# Sequential redesign of a helical minibinder against a Bacillaceae NUDIX hydrolase

The target was a NUDIX hydrolase from Bacillaceae, and the sequence used may represent one domain of it.

Target sequence: MADYVKGLRKLVGNTPLLLPGSVVLIVNEDNELLLQHRTDGDWGLPGGNTEVGERLEETARREVKEETGLDIGELDLLGVFSGKDYYLKLNNGDELYSVTAVYVTKEYKRTLKVDKEESIDVKFFKLNELPMNLSDGTRSFITPYIKQMGKYKS

The starting design was a minibinder of 79 residues.

Starting binder sequence: NESYELLIKLFKQRSQGVQKLYEEVKKHPKNSPEYKKLKEKLKKKFPFFKNFFEDLKEDGLVTEEDIEFFKELKKFFKQ

Co-folded model of the target and the binder:
């Protein structure tokens, strides 16, 4: 069901859509964060839009597998991000508001495999060395994880 | 603590990027096509920057320089 949004656009045109999706903070044993270097030049979290009938966890697993090759294990919900700040107007005039479920996991299997059609690179970063060109949404998603870390380590 | 240091570093990184864009907007004549394009780009980033700034300010993690820049940026968008 790759083109649900495209089909919906034929019915509603450029009218703003609410598009649910999932992203995942995948954290390794060294507390490094997996980021995806997108073809637009920004680094972001693996994830994407929910397909019809999908649970948000299923979106997370499917998108991570597609984009990184990893099979992720237990998912913890960090939060849901929505509202007017998550507005996007695409170059073709299409408008959307994202509704993003943000998950955290430390459980993954297999070796990283970059889907070169989707991204330039996928790699782990130390939290004190995150890239300068991190997308704004991604910064918003990482902040509560860092705060949560402080609670458990302090 | 360690998480505060990470948050400060992440914020400084964001603030530097926003400052760069702000200065780039100001290099162009007011209402030129490039000014309008860059100002709109900056306007899209402002809510995220504002939220991050306010969150850190609540915890006392921003500098006086950060506060002054935020005030200047707020004033810029209220014109």

Every structure and outcome below was computed, not measured; the effects on binding are predictions and may be mistaken.

The binder lay against the target with two helices. On helix 1, Ser3, Leu6 and Leu7 packed around target Ile146, and Leu6 and Leu7 also reached target Leu127, Asn128, Thr143 and Lys147. Further along, Lys9 and Gln13 hydrogen-bonded to the backbone of the target loop at Asn128, Leu130 and Pro131, while Arg14 formed a salt bridge with target Asp136. On helix 2, Lys45 also paired with Asp136, Phe48 packed on target Asp85, Tyr86 and Asp136, Asn51 hydrogen-bonded to Asp85, and Asp55 formed a salt bridge with Lys147. In each round, mutations were made to the best design so far, the incumbent.

## 1. Leu10Asn/Lys44Ala/Phe48Tyr

Leu10, on helix 1, made only light contact with the target, around Leu130, Arg139 and Ile146. Lys44, at the start of helix 2, had no steady contact, and Phe48 packed on Asp85, Tyr86 and Asp136. The triple variant was predicted to bind about as strongly as the starting design, which remained the incumbent. In the model, Asn10 hydrogen-bonded to the backbone of Leu127, and Tyr48 to that of Asp85 while still packing on Tyr86 and Asp136. Tyrosine's retained aromatic ring may explain why so little changed.

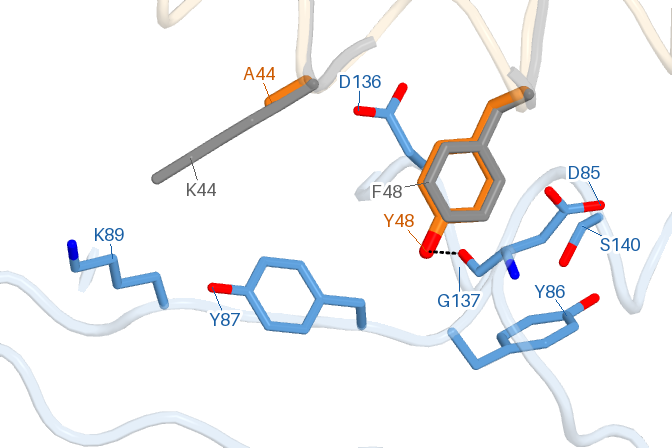
Phe48Tyr and Lys44Ala near target Asp85, Tyr86 and Asp136, with the old side chains gray, the new ones orange and the target's residues blue. Dashes in these pictures mark polar contacts in a single prediction; the discussion ignores those that don't recur across predictions.

## 2. Glu2Leu/Leu6Phe

Both mutations fell on helix 1. Glu2 lightly touched target Lys153, and Leu6 packed on Leu127, Asn128 and Ile146. The predicted consequence for binding was a large impairment, and the incumbent stood. The variant's position on the target could not be modelled reliably, so no new contacts can be described. The larger phenylalanine may have suited Leu6's site poorly, and Glu2Leu also removed a negative charge near Lys153; the pair does not separate the two.

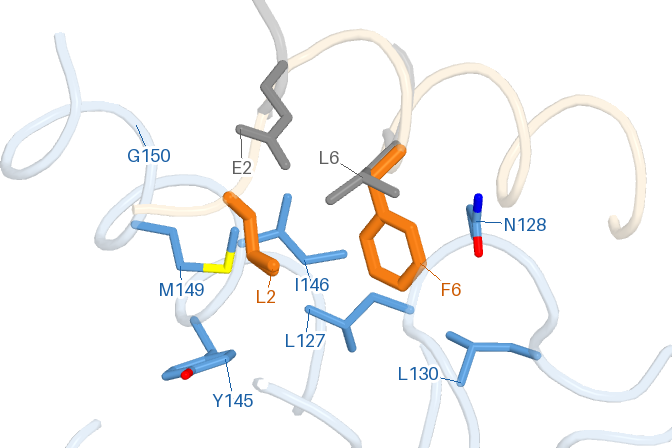
Leu6Phe and Glu2Leu, laid onto the earlier design's pose, near target Leu127, Asn128 and Ile146.

## 3. Leu6Phe/Leu10Trp

Leu6Phe was tried again, now with Leu10Trp. Leu6 still packed on Leu127, Asn128 and Ile146, and Leu10 still had only its light contacts. The computed verdict was strongly detrimental, and the incumbent was kept. Again the complex was not placed with confidence. Both substitutions added bulk to helix 1, which may have been hard to accommodate, but their separate effects remain unknown.

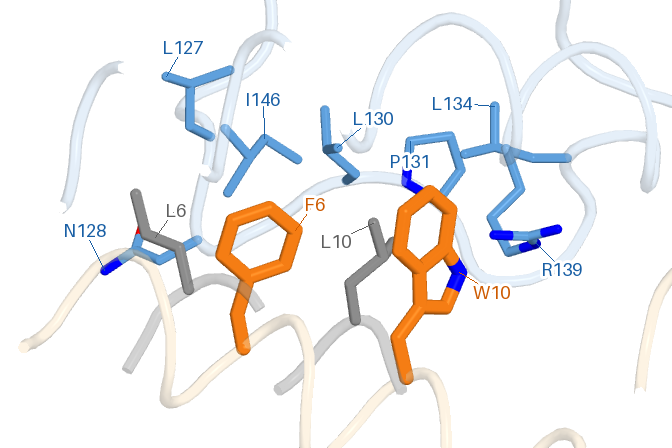
Leu10Trp and Leu6Phe near target Leu127, Leu134, Arg139 and Ile146.

## 4. Glu2Met/Leu7Val

Glu2 touched Lys153 lightly, whereas its helix 1 neighbor Leu7 packed on target Thr143, Ile146 and Lys147. The pair was annotated as strongly affinity-reducing by prediction, so the incumbent did not change. No dependable set of new contacts emerged. Valine is smaller than leucine and may have filled the site less well, while methionine lacked Glu2's charge; either mutation could have contributed.

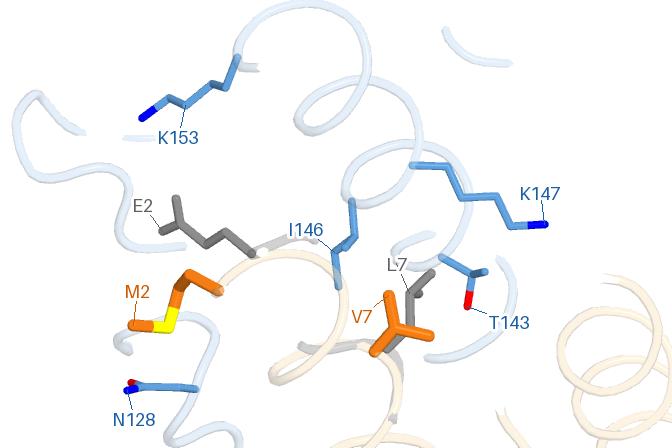
Leu7Val and Glu2Met, laid onto the earlier design's pose, near target Thr143, Ile146, Lys147 and Lys153.

## 5. Gln13Asp

This single mutation replaced Gln13, which hydrogen-bonded to the backbone of Leu130 and Pro131 and to Arg139, and packed on Met132. Carrying Asp13, the complex appeared far less stable than the incumbent in the prediction, and Gln13 was retained. The new side chain's contacts could not be assigned. Aspartate is shorter than glutamine and negatively charged, so it probably could not replace the neutral amide's several interactions, even with Arg139 nearby.

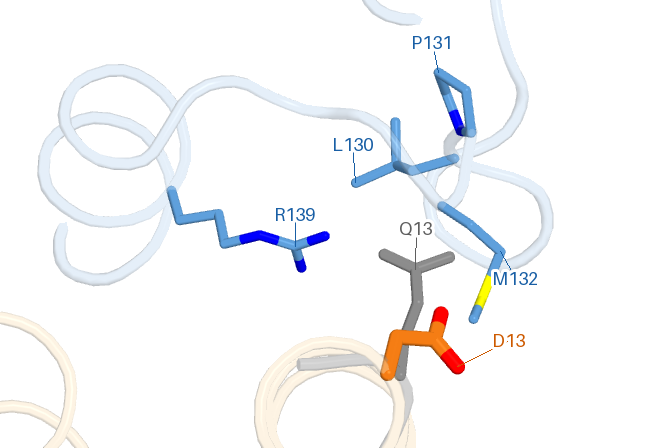
Gln13Asp near target Leu130, Pro131, Met132 and Arg139.

## 6. Lys9Ala/Arg14Tyr/Asn51His

Lys9 packed on Asn128 and hydrogen-bonded to its backbone. Arg14 formed a salt bridge with Asp136 but also lay close to the like-charged Arg139. On helix 2, Asn51 hydrogen-bonded to Asp85. Predicted binding improved plainly with all three mutations, which were carried forward as the new incumbent. Ala9 had no steady contact. Tyr14 hydrogen-bonded to Asp136 and packed on it and Arg139, while His51 kept the hydrogen bond to Asp85 and packed against it. Glu2 and Leu6 gained contact with Met149, and Phe52 with Thr143. Relief of the like-charge proximity at position 14 is one possible reason, though the three mutations were not separated.

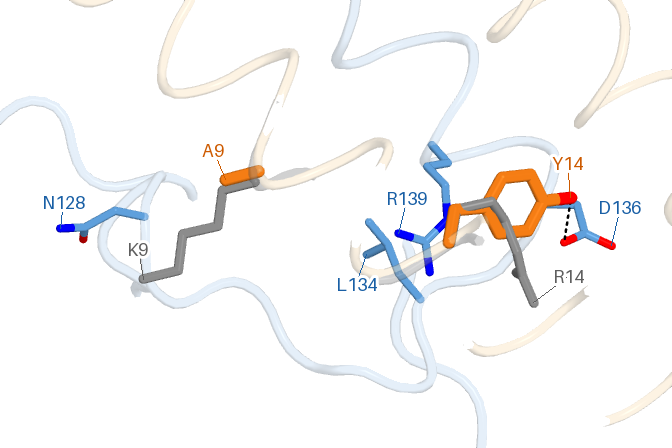
Arg14Tyr and Lys9Ala near target Asn128, Asp136 and Arg139.

## 7. Glu2Gln/Leu7Phe

In the new incumbent, Glu2 packed on Met149 and formed a salt bridge with Lys153, while Leu7 still packed on Thr143, Ile146 and Lys147. The double variant probably binds much less strongly, according to the prediction, and the incumbent stayed in place. Its contacts could not be modelled reliably. Glutamine cannot form Glu2's salt bridge, and phenylalanine is larger than leucine; both changes are plausible causes.

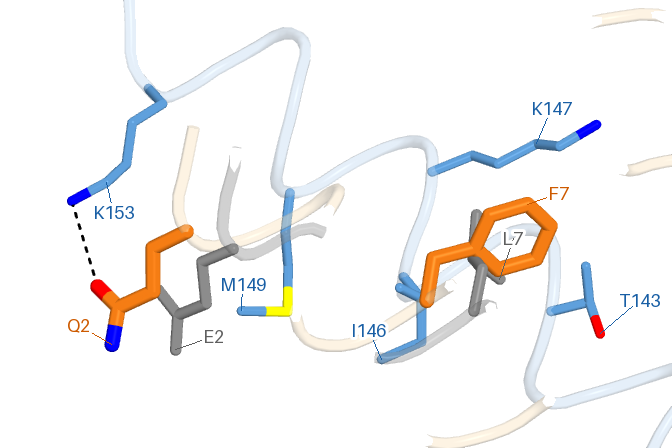
Leu7Phe and Glu2Gln near target Thr143, Ile146, Met149 and Lys153.

## 8. Lys44Arg

Lys44, at the start of helix 2, now brushed target Lys89. Replacing it with arginine kept the positive charge. The expected consequence for binding was impairment, of plain rather than large size, and Lys44 was retained. Arg44 hydrogen-bonded to the backbone of Lys89, and new hydrogen bonds ran from Ser3 to the backbone of Gly150 and from Gln13 to that of Pro131. However, Glu2 and Leu6 lost their packing on Met149, and Tyr14 its hydrogen bond to Asp136. These losses on helix 1 may have outweighed the gains.

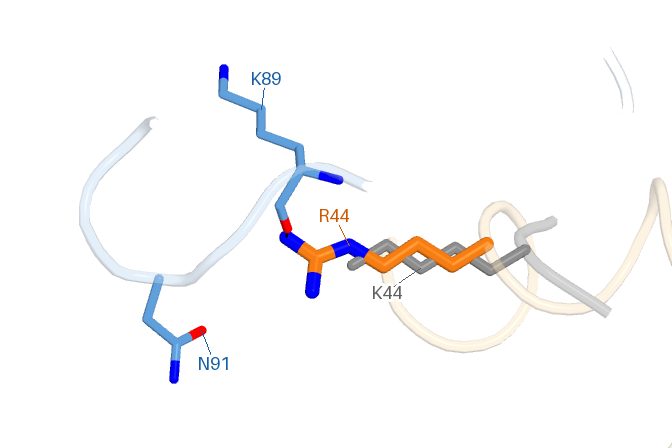
Lys44Arg near target Lys89 and Asn91.

## 9. Lys45Pro

Lys45, on helix 2, formed a salt bridge with Asp136, and proline took its place. The computed verdict was detrimental, again by a plain margin, and the incumbent persisted. Pro45 only grazed Asp136. Ser3 and Gln13 gained backbone hydrogen bonds to Gly150 and Pro131, but helix 1 lost its contacts with Met149 and the hydrogen bond from Tyr14 to Asp136. The likeliest reason is the missing positive charge opposite Asp136.

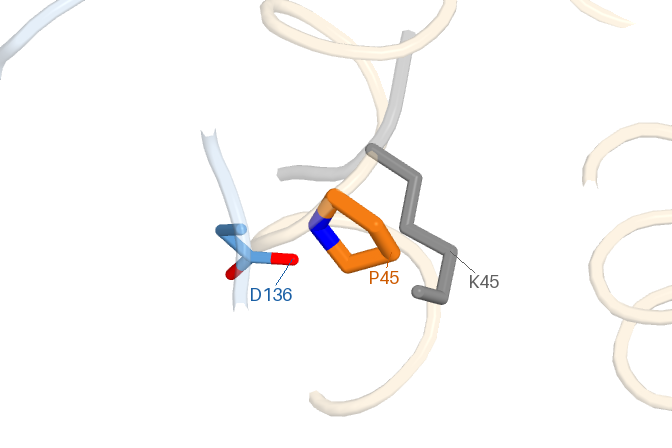
Lys45Pro near target Asp136.

## 10. Pro47Arg

Pro47, on helix 2, packed on target Asp85. Arginine introduced a positive charge beside that acidic residue. The mutation was annotated as affinity-neutral by prediction, so the incumbent kept Pro47. Arg47 did form a salt bridge with Asp85. The attraction may simply have offset the lost proline packing.

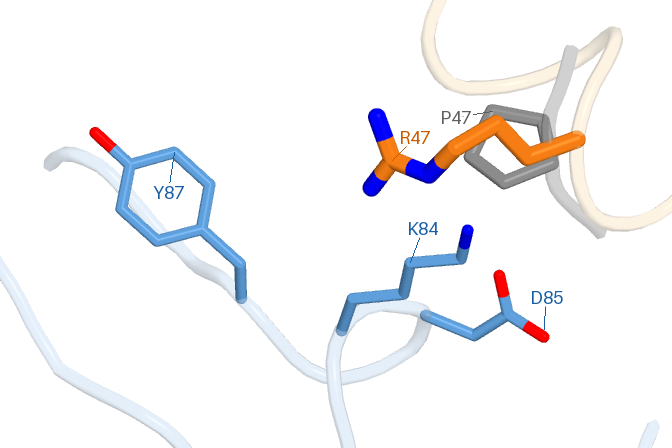
Pro47Arg near target Lys84, Asp85 and Tyr87.

## 11. Tyr14Phe

This mutation removed only the hydroxyl group of Tyr14, which hydrogen-bonded to Asp136 while the side chain packed on Asp136 and Arg139. Carrying Phe14, the complex appeared plainly more stable than the incumbent in the prediction, and the mutation was carried forward. Phe14 packed on Arg139 alone, and Glu2 and Leu6 lost their contact with Met149. The contact list, being shorter, does not account for the gain; a less polar ring may have been favored here.

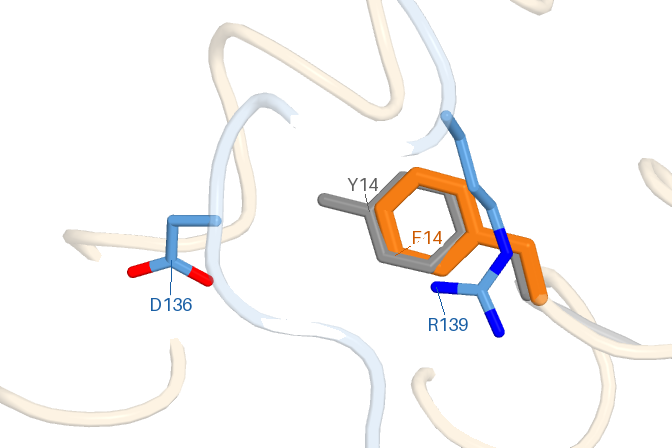
Tyr14Phe near target Asp136 and Arg139.

## 12. Phe14Tyr/Glu54Asn/Lys75Glu

Here position 14 returned to tyrosine, replacing the Phe14 that packed on Arg139. Glu54, on helix 2, and Lys75, on helix 3, had no steady target contact. Predicted binding deteriorated greatly, and the incumbent retained all three of its residues. Tyr14 regained its hydrogen bond to Asp136 and still packed on Arg139, while Asn54 and Glu75 remained without contact. Leu10 lost its packing on Arg139, and Phe52 its packing on Thr143. The return of the polar hydroxyl agrees in direction with the preceding round, but the other two mutations may have added to the loss.

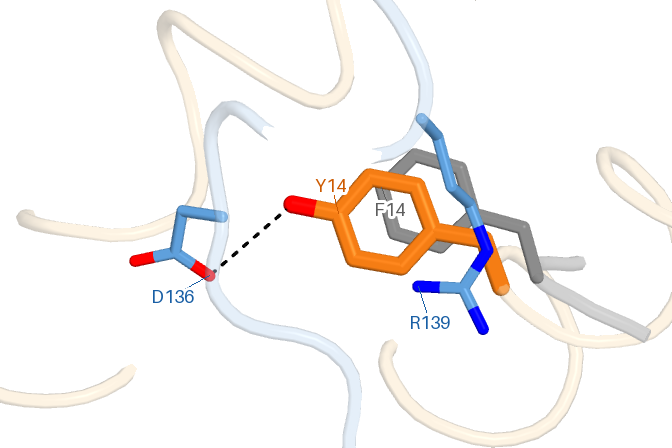
Phe14Tyr near target Asp136 and Arg139.

## 13. Leu10Met/Phe48Lys

Leu10 packed on Arg139, and Phe48 on Tyr86, Asp136 and Gly137. The double variant probably binds far less strongly, as modelled, and the incumbent was unchanged. Met10 packed on Leu130, Ile142, Thr143 and Ile146, more residues than Leu10 had reached. Lys48 hydrogen-bonded to the backbone of Asp85 but kept packing only on Gly137. Gln13 also lost its hydrogen bond to Arg139, and Pro47 and Phe52 lost packing. The missing aromatic ring at position 48 is a likely contributor, though not an isolated one.

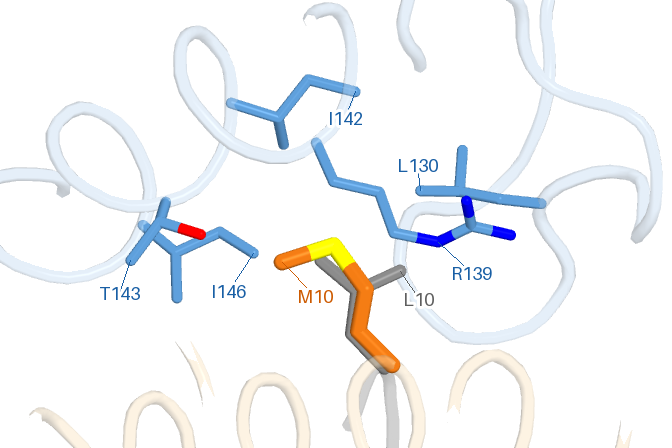
Leu10Met near target Leu130, Arg139, Ile142 and Ile146.

## 14. Phe48Val

Position 48 was then changed alone, from the phenylalanine packed on Tyr86, Asp136 and Gly137 to valine. The predicted consequence for binding was a large impairment, and Phe48 was kept. Val48 packed only on Asp136, and the contacts of Leu10 with Arg139 and Phe52 with Thr143 disappeared. Valine is smaller and has no aromatic ring, so it probably covered this patch too sparsely.

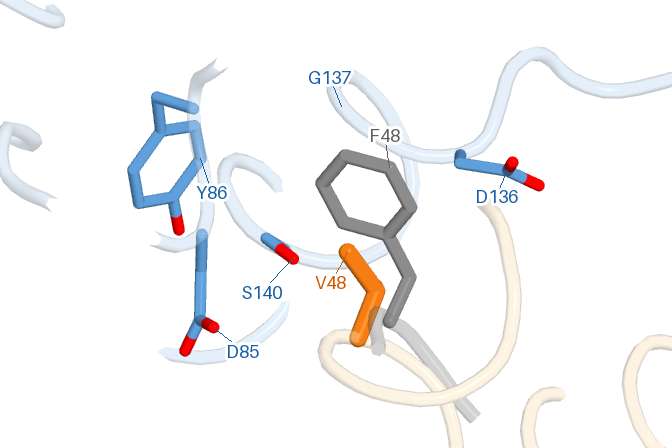
Phe48Val near target Tyr86, Asp136 and Gly137.

## 15. Leu6Pro/Gln13Gly/Phe14Lys

Three helix 1 residues changed together. Leu6 packed on Leu127, Asn128 and Ile146; Gln13 hydrogen-bonded to Arg139 and the backbone of Leu130 and packed on Met132; Phe14 packed on Arg139. The computed verdict was strongly detrimental, leaving the incumbent as it was. The variant's contacts could not be established. Glycine has no side chain to replace Gln13's interactions, and lysine brought positive charge towards Arg139, but the combination hides each share of the loss.

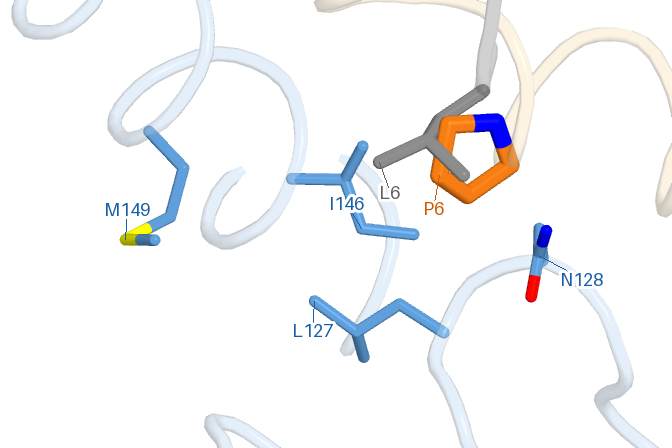
Leu6Pro near target Leu127, Asn128, Ile146 and Met149.

## 16. Phe48Tyr/Phe52Ser

Phe48 packed on Tyr86, Asp136 and Gly137, and Phe52, further along helix 2, on Arg139 and Thr143. The pair was annotated as strongly affinity-reducing by prediction, and neither mutation was kept. Tyr48 preserved all three of Phe48's packing contacts, whereas Ser52 had no steady contact. Asp59 gained a salt bridge with Lys147. The loss of the large nonpolar side chain at position 52 is the more visible explanation, but the mutations were not tested apart.

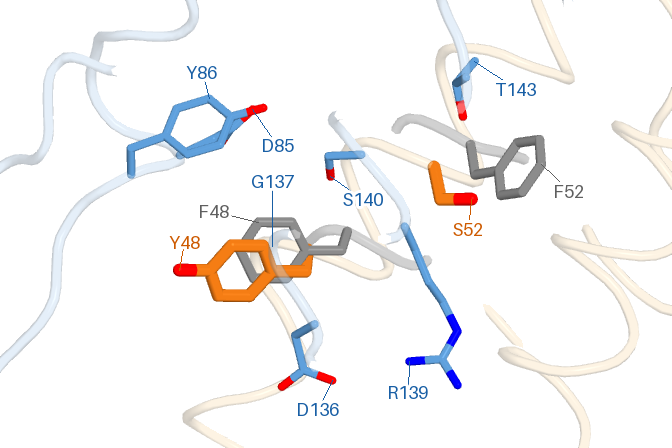
Phe48Tyr and Phe52Ser near target Tyr86, Asp136, Arg139 and Thr143.

## 17. Pro47Ile/His51Asn

Pro47 packed on Asp85, while His51 no longer had a steady contact in the incumbent. Isoleucine and asparagine replaced them, the latter restoring the starting residue. Carrying both, the complex appeared plainly more stable than the incumbent in the prediction, and the pair was carried forward. Ile47 still packed on Asp85, and Asn51 hydrogen-bonded to it. Phe48 gained packing on Ser140, while Gln13 lost its hydrogen bond to Arg139. The polar contact regained at position 51 may have helped, but the share due to Ile47 is unknown.

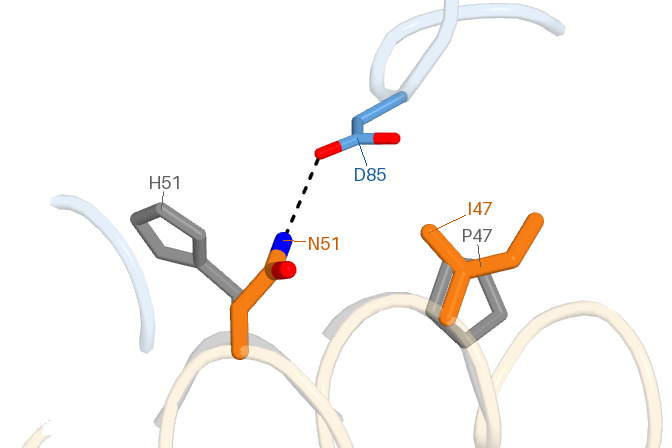
Pro47Ile and His51Asn near target Asp85.

## 18. Ser3Asn/Phe14Arg

Ser3 packed on Ile146 and hydrogen-bonded to its backbone, and Phe14 packed on Arg139. Predicted binding deteriorated greatly after both were replaced, and the incumbent held. Asn3 kept Ser3's contacts and added Met149. Arg14 formed a salt bridge with Asp136 and packed on Arg139, and Gln13 regained its hydrogen bond to Arg139. These added contacts do not explain the loss, although Arg14 again placed like charge close to Arg139.

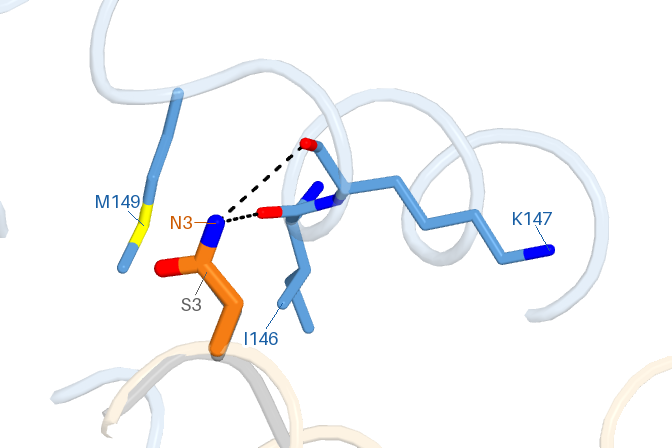
Ser3Asn near target Ile146, Lys147 and Met149.

## 19. Leu10Tyr/Phe14Val/Phe48Trp

Leu10 and Phe14 both packed on Arg139, and Phe48 on Tyr86, Asp136 and Ser140. The triple variant probably binds much less strongly, by prediction, and the incumbent was retained. Its contacts could not be modelled reliably. Tyrosine and tryptophan added bulk while valine removed an aromatic ring, so poorer fit is plausible, but no single mutation can be held responsible.

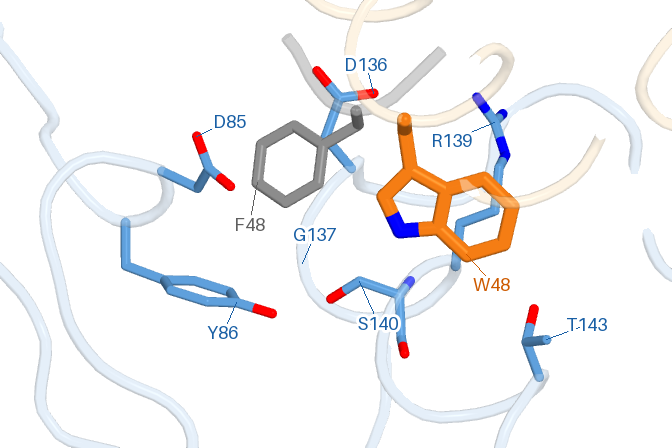
Phe48Trp near target Tyr86, Asp136, Arg139 and Ser140.

## The resulting design

The best design overall was the one from round 17, predicted to bind far more strongly than the start. It differed from the starting design by Lys9Ala, Arg14Phe and Pro47Ile; Asn51 had returned to its original identity.

Final binder sequence: NESYELLIALFKQFSQGVQKLYEEVKKHPKNSPEYKKLKEKLKKKFIFFKNFFEDLKEDGLVTEEDIEFFKELKKFFKQ

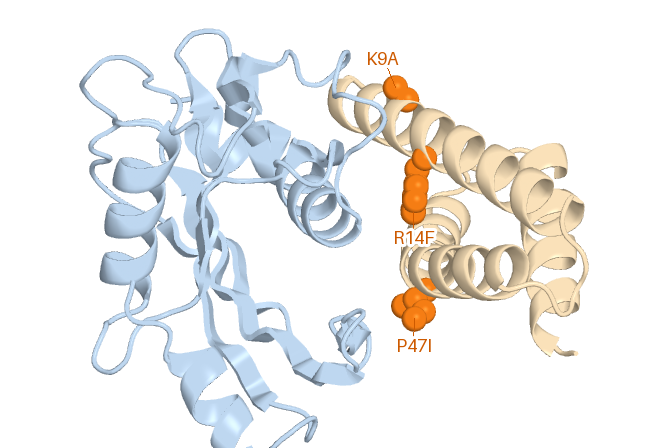
The whole final complex, with the target pale blue, the binder pale orange and the side chains that differ from the start shown as orange spheres.

## What this target wants from a binder

The predictions favor a largely nonpolar helix 1 face with a few well-placed polar groups. Leu6 and Leu7 served the surface around target Ile146, and every combination that replaced either fared far worse, though none isolated them. Glu2 suited Lys153, with the same reservation. Gln13 had firmer support: aspartate alone was strongly unfavorable, so a neutral side chain able to hydrogen-bond to the Leu130 loop is preferred. At position 14, phenylalanine beside Arg139 was favored over tyrosine in a direct comparison, and combinations bringing arginine or lysine there did badly. Position 10 was less clear: asparagine was tolerated in one combination, while larger or more flexible replacements appeared only in losing ones.

On helix 2, Phe48 should stay large and aromatic, since valine alone was strongly unfavorable; tyrosine gave mixed results in company, and tryptophan appeared only in a losing combination. Phe52 probably matters too, on weaker evidence. Lys45 is favored opposite Asp136, and lysine is preferred to arginine at position 44. Near Asp85, position 47 tolerated arginine, and isoleucine belonged to a favorable pair, as did asparagine at position 51. The main things to avoid are an acid at position 13, positive charge at position 14 and the loss of aromatic bulk at position 48. A longer list of contacts did not reliably accompany stronger predicted binding.